Redesigning a nanobody against a GST N-terminal domain-containing protein

The target is a GST N-terminal domain-containing protein from Gammaproteobacteria, possibly a single domain of it: MKLYFSKGACSLGVRILINELGLDVEYESVNLRSKTTEKGDNFLDINPKGAVPVLEITPEKRLTENVVILQYLADTHNAASLLPAVVKSLKEEQ

The starting nanobody, numbered sequentially along its chain: QVQLVESGGGLVQPGRSLRLSCAASGYIAETNSMAWYRQAPGKQRELVASIPLYAEPKYADSVKGRFTISRDNGKNTVYLQMNSLKPEDTAVYYCNVVIFGYWGQGTQVTVSS

The two are predicted to dock like this:
Amino acid sequence: MKLYFSKGACSLGVRILINELGLDVEYESVNLRSKTTEKGDNFLDINPKGAVPVLEITPEKRLTENVVILQYLADTHNAASLLPAVVKSLKEEQ
Amino acid sequence: QVQLVESGGGLVQPGRSLRLSCAASGYIAETNSMAWYRQAPGKQRELVASIPLYAEPKYADSVKGRFTISRDNGKNTVYLQMNSLKPEDTAVYYCNVVIFGYWGQGTQVTVSS
Repeated sequence: MKLYFSKGACSLGVRILINELGLDVEYESVNLRSKTTEKGDNFLDINPKGAVPVLEITPEKRLTENVVILQYLADTHNAASLLPAVVKSLKEEQ
Repeated sequence: QVQLVESGGGLVQPGRSLRLSCAASGYIAETNSMAWYRQAPGKQRELVASIPLYAEPKYADSVKGRFTISRDNGKNTVYLQMNSLKPEDTAVYYCNVVIFGYWGQGTQVTVSS
């Protein structure tokens, strides 16, 4: 899996959950002003809303929005017990 | 505002069945992973069953094969079908919205001869 993120943006909760679960996830940063990734890709082709985080499960299956991504990761890794702390961290990112 | 209303609890004899309902406000049950928990007197609240959005339903070992969790999106409601009830199933049963940690008021289930 790959996570598109931006330092200091509303992606910390997702990164915390990934780390708590010990998941092997590739990270690719996004410049939110230019809408380009660190690899030079046009981020609007990845998420037309231009927002992070984006969890790429496969190139054909991408999830957007923090709540959706958190629910997916918790559901697929039986990790519902971690969600209260992670949701609190999401609120702190605002 | 999230509202979760449990119903369907009661007093039943061992071996009988009950069906619990959790009616959720808005689209909560349709758009979220949902769960049933229970708490017996003097014990900690424990997971009974969950119905995730992105995975198959899960059950505690003590209820596997006897309980079935299901979802009716048209009614925005989650059900717990409880068959072959035993005295150790006696508890207050709570509906839960997993990601946000919202809880209903609970419904009492008492299994006694």

All structures and binding outcomes described here were computed, not measured.

The first round made Asn32Glu + Tyr54Met + Ile99Trp in the binder. Asn32, in CDR1, grazed the target's Gln71. Tyr54, in CDR2, lay against target residues Gln71, Tyr72 and Asp75, and Ile99, in CDR3, nestled among Val67, Leu70, Gln71, Leu83 and Val87. For this trio, predicted binding was lower. The variant could not be placed reliably on the target, so no single substitution could be blamed, and the starting design remained the running best.

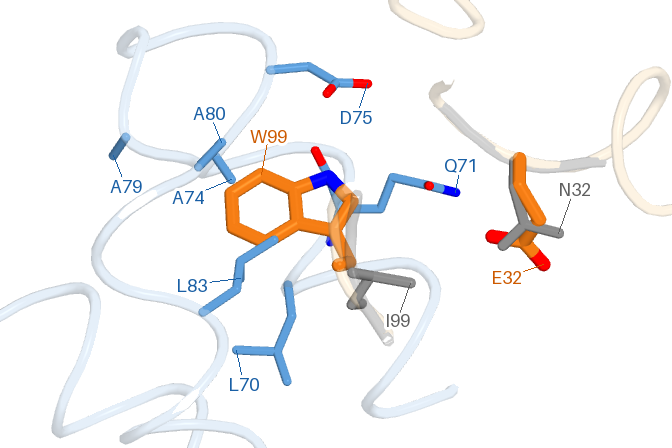
Ile99Trp and Asn32Glu laid onto the earlier pose near target Leu70, Gln71, Asp75 and Leu83, with old side chains gray, new ones orange and target residues blue. The close-ups each come from a single predicted structure, whose polar contacts are dashed; only those that persist from model to model count as bonds in the text.

Round two tried Tyr54Leu alone. Besides its packing, the binder's tyrosine made a backbone hydrogen bond to the target's Asp75. Following this substitution, the target was predicted to be bound worse than by the running best. No dependable pose emerged. Leucine is hydrophobic but lacks a broad, flat ring, which suggested that shape mattered here.

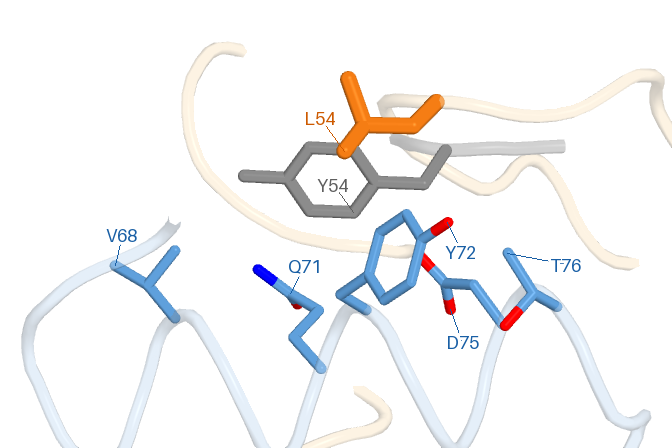
Tyr54Leu laid onto the earlier pose, with target Val68, Gln71, Tyr72 and Asp75.

Round three combined Ser33Gly + Leu53Asn + Tyr54Ile. The binder's Ser33 hydrogen-bonded to the target's Gln71 and Asp75, while the backbones of Leu53 and Tyr54 both bonded to Asp75. Introduced together, these substitutions compromised the predicted affinity. The binding geometry was again uncertain. Losing the ring may have been enough, though the other changes could have contributed.

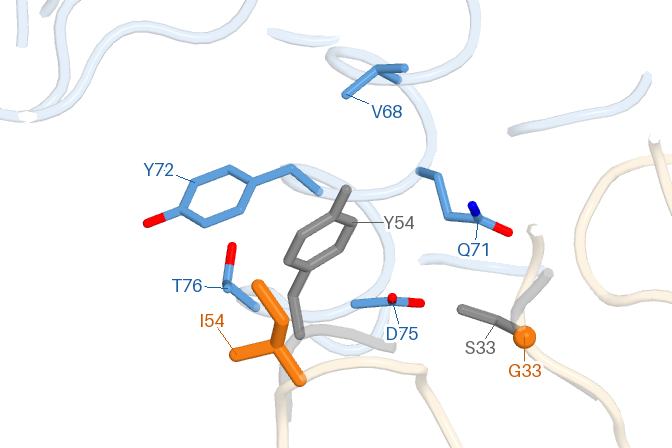
Tyr54Ile and Ser33Gly laid onto the earlier pose, with target Gln71, Tyr72 and Asp75.

Round four paired Ala29Ser + Val98Ile. Ala29, in CDR1, had no consistent contact with the target, and Val98, in CDR3, rested on the target's Ala80. For this pair, predicted binding held about steady. Ser29 made no lasting contact either, and Ile98 only brushed Ala80 and Leu83, so its extra carbon apparently added little. Neither was kept.

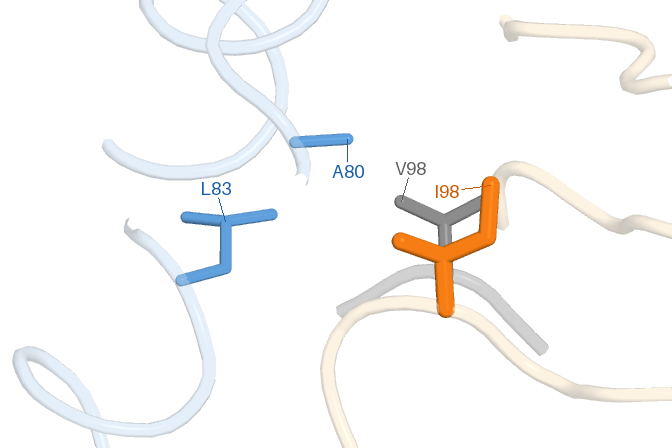
Val98Ile with target Ala80 and Leu83.

Round five tried Tyr54Phe, removing the hydroxyl from the binder ring that lay against the target's Gln71, Tyr72 and Asp75. Following this substitution, the target was predicted to be bound better, and the variant became the running best. Phe54 kept the tyrosine's contacts and also reached the target's Val68, while the binder's Asn32 now packed against Gln71 and hydrogen-bonded to it. A ring without a polar tip probably sat more comfortably beside the hydrophobic valine.

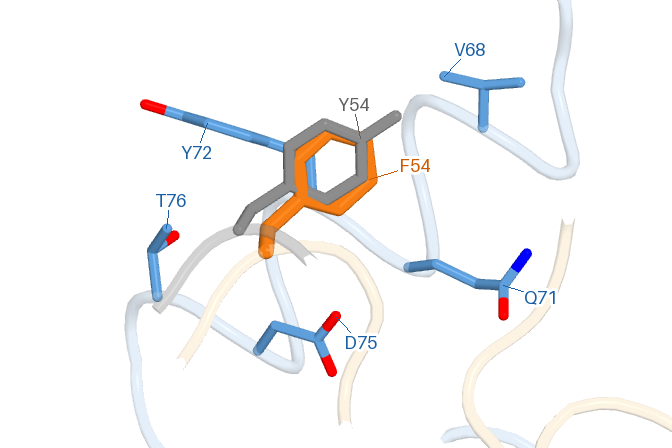
Tyr54Phe with target Val68, Gln71, Tyr72 and Asp75.

Round six made Val98Ile + Gly101Ala in CDR3, where Val98 touched the target's Ala80 and Gly101 had no regular partner. Introduced into the binder, the pair improved the predicted affinity, and both were carried forward. Ile98 stayed on Ala80, and Ala101 met the target's Pro84. That new contact was a plausible source of the gain, although neither substitution was tested alone.

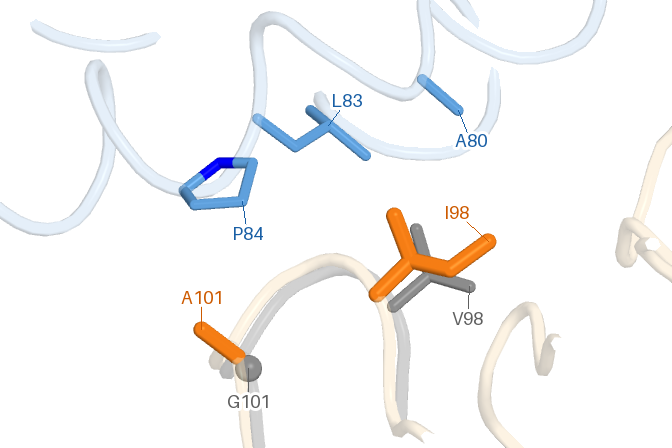
Val98Ile and Gly101Ala with target Ala80, Leu83 and Pro84.

Round seven tried Ile98Leu + Ile99Trp. The binder's Ile98 sat on the target's Ala80, and Ile99 filled the largely hydrophobic patch around Val67, Leu70, Leu83 and Val87. For this pair, predicted binding was much lower. Trp99 gave up Val67, Leu70 and Val87, lying instead against Gln71, Ala74, Asp75, Ala80 and Leu83 with a hydrogen bond to Asp75. Leu98 lost its hold on the target, and Ala101 left Pro84. Tryptophan may have been too bulky for the patch, displacing its neighbors in the loop.

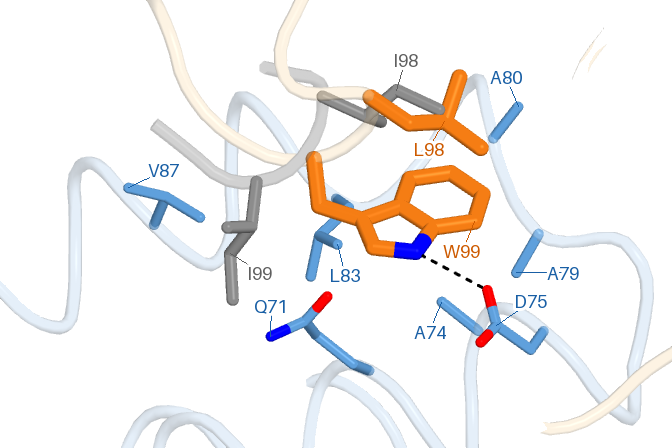
Ile99Trp and Ile98Leu with target Gln71, Asp75, Ala80, Leu83 and Val87.

Round eight combined Leu53Gly + Phe54Gly + Ile99Leu. The first two binder residues held the target's Asp75 through their backbones, Phe54 added its ring packing, and Ile99 occupied the hydrophobic patch. Following these substitutions, the target was predicted to be bound far worse than by the running best. There was no trustworthy pose. Two adjacent glycines would remove packing and probably loosen CDR2, so this said little about leucine at 99.

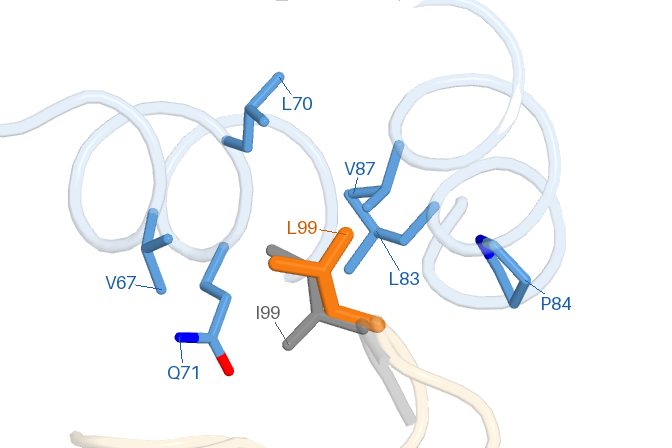
Ile99Leu laid onto the earlier pose, with target Val67, Leu70, Leu83 and Val87.

Round nine made Asn32Leu + Ser33Gly + Ala101Asn. The binder's Asn32 hydrogen-bonded to the target's Gln71, Ser33 bonded to Gln71 and Asp75, and Ala101 leaned on Pro84. Together, the three improved the predicted affinity and gave a new running best. Leu32 only skimmed Val67 and Gln71, Gly33 retained just the backbone bond to Gln71, and Asn101 stayed on Pro84. Elsewhere, the binder's Lys58 gained a hydrogen bond to Asn78, in a target loop. With bonds both lost and gained, the contacts did not clearly explain the result.

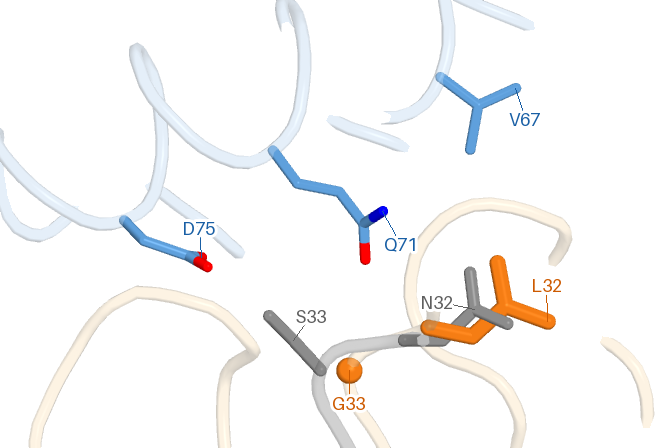
Ser33Gly and Asn32Leu with target Val67, Gln71 and Asp75.

Round ten tried Thr31Leu, at a CDR1 residue whose backbone hydrogen-bonded to the target's Gln71. For this substitution, predicted binding was essentially unchanged. Leu31 made the same bond, suggesting that the side chain mattered little. The running best kept its threonine.

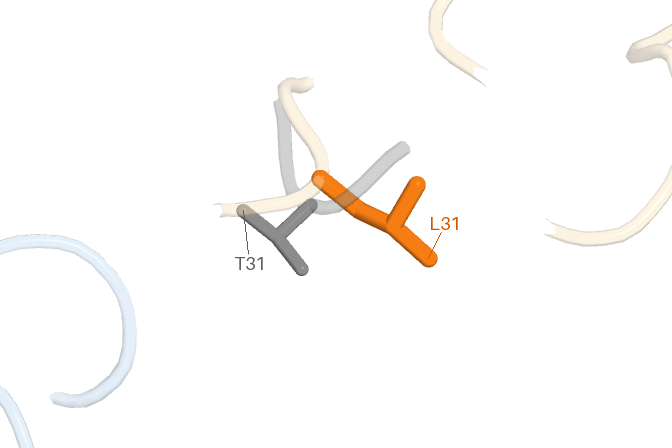
Thr31Leu, with no target residue close enough to be drawn.

Round eleven combined Leu32Thr + Pro52Lys + Leu53Tyr. The binder's Leu32 lightly touched the target's Val67 and Gln71, Pro52 sat against Asp75, and Leu53 lay on Gln71 while bonding to Asp75. Following these substitutions, the target was predicted to be bound far worse. No convincing pose was found. Replacing a rigid proline and enlarging its neighbor may have disturbed the CDR2 backbone that met Asp75.

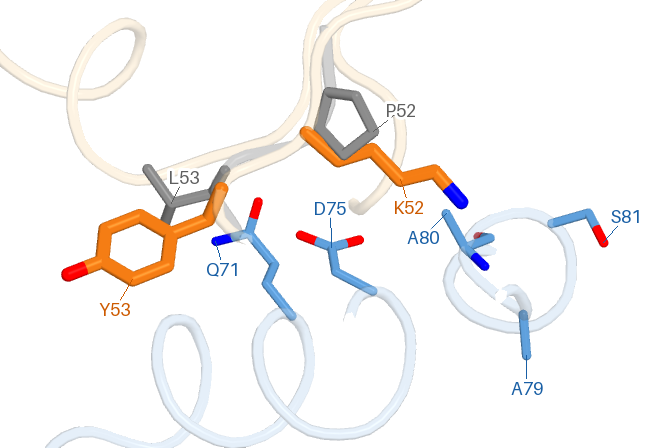
Leu53Tyr and Pro52Lys laid onto the earlier pose, with target Gln71, Asp75 and Ala80.

Round twelve made Leu32Ser + Leu53His + Ile99Trp, altering the binder's light contact with the target's Val67, its packing on Gln71 and its fit in the hydrophobic patch. Introduced together, they severely compromised the predicted affinity. The complex could not be modelled with confidence. Every variant carrying Trp99 had lost ground, though always alongside other substitutions.

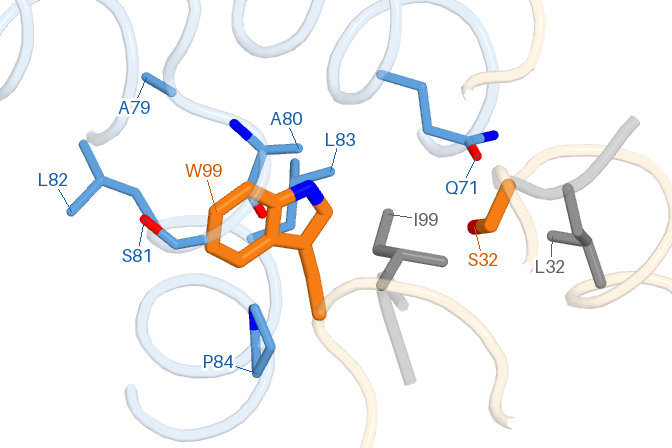
Ile99Trp and Leu32Ser laid onto the earlier pose, with target Gln71, Ala80, Leu83 and Pro84.

Round thirteen paired Leu53His + Asn101Val. The binder's Leu53 contacted the target's Gln71 and Asp75, and Asn101 rested on Pro84. For this pair, predicted binding was much lower, and the pose was unreliable. Histidine may have fitted poorly against Gln71, or the branched valine may have strained CDR3 where glycine, alanine and asparagine had been tolerated.

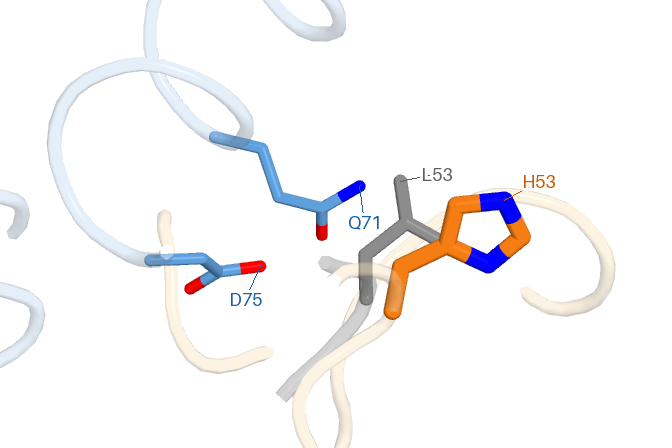
Leu53His with target Gln71 and Asp75.

Round fourteen combined Gly33Arg + Pro52Leu + Phe54Leu. The binder's Gly33 bonded to the target's Gln71, Pro52 touched Asp75, and Phe54 covered Val68, Gln71, Tyr72 and Asp75. Following these substitutions, the target was predicted to be bound far worse than by the running best. No clear pose resulted. Leucine at 54 had already been unfavorable alone, and a long arginine at 33 may have added crowding.

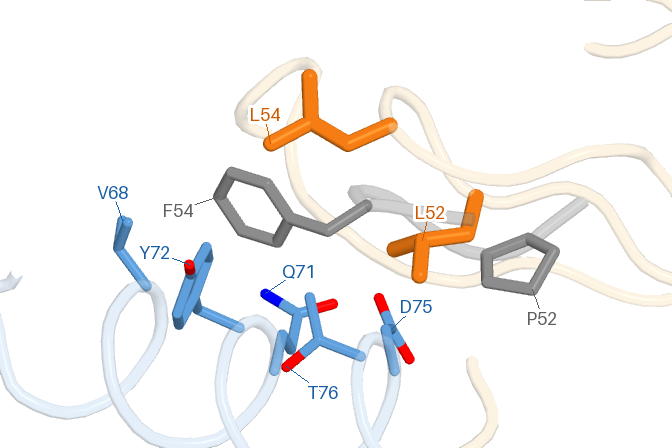
Phe54Leu and Pro52Leu laid onto the earlier pose, with target Val68, Gln71, Tyr72 and Asp75.

Round fifteen tried Lys58Gln, at the CDR2 residue that hydrogen-bonded to the target's Asn78. Introduced into the binder, it roughly conserved the predicted affinity. Gln58 made the bond too, so a positive charge appeared unnecessary. The running best retained lysine.

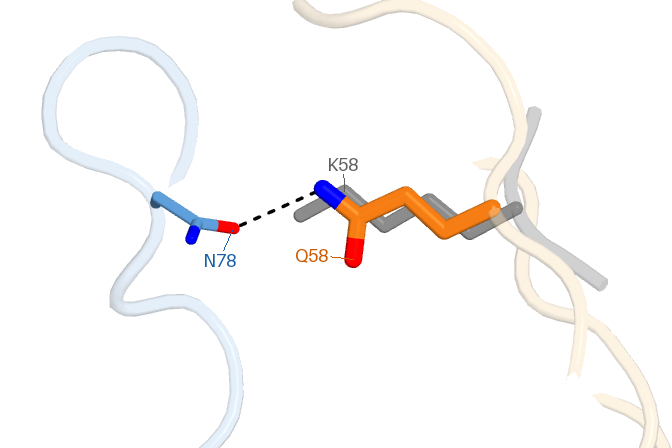
Lys58Gln with target Asn78.

Round sixteen paired Lys58Ala + Phe100Val. The binder's Lys58 reached the target's Asn78, and Phe100, in CDR3, lay on Val67. For this pair, predicted binding was much lower. The variant had no well-defined pose. Alanine has no side-chain hydrogen bond donor and valine covers less surface than phenylalanine, so either loss could have mattered.

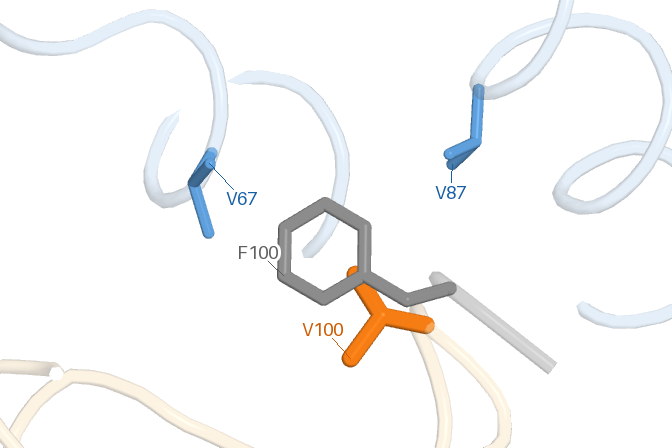
Phe100Val laid onto the earlier pose, with target Val67 and Val87.

The best design overall came from round nine and differed from the start by Asn32Leu + Ser33Gly + Tyr54Phe + Val98Ile + Gly101Asn. It was predicted to bind far better than the starting nanobody, with moderate confidence in its modelled interface.

Its sequence: QVQLVESGGGLVQPGRSLRLSCAASGYIAETLGMAWYRQAPGKQRELVASIPLFAEPKYADSVKGRFTISRDNGKNTVYLQMNSLKPEDTAVYYCNVIIFNYWGQGTQVTVSS

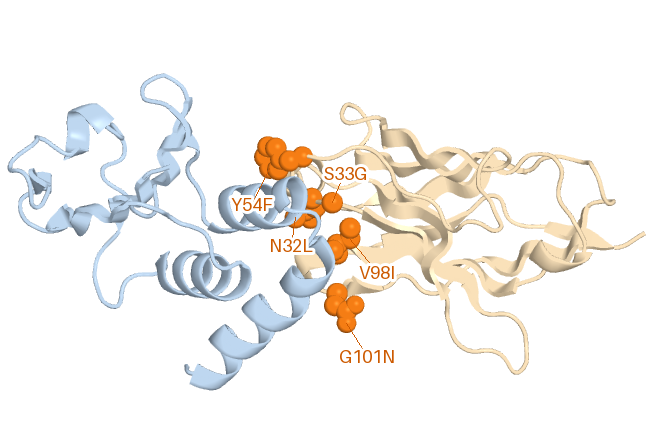
The whole final complex, with the target pale blue, the binder pale orange and the side chains that differ from the start as orange spheres.

On this target, the predictions favored a binder that gripped the helix bearing Gln71 and Asp75 with backbone hydrogen bonds, from positions 31 and 33 to Gln71 and from 53 and 54 to Asp75, with Pro52 and Ala55 packed alongside. The clearest side-chain preference was an aromatic ring at binder position 54, ideally phenylalanine, against the target's Val68 and Tyr72. In CDR3, the favored design placed Ile99 in the hydrophobic patch, Phe100 on Val67, Ile98 on Ala80 and a modest side chain, alanine or asparagine, on Pro84 from position 101. Position 33 was small, position 31 accepted threonine or leucine, and position 58 could reach Asn78 with lysine or glutamine.

The predictions argued most directly against removing the ring at 54. They also disfavored tryptophan at 99 and replacing Pro52, Leu53 or Phe100, although those warnings came only from combined substitutions.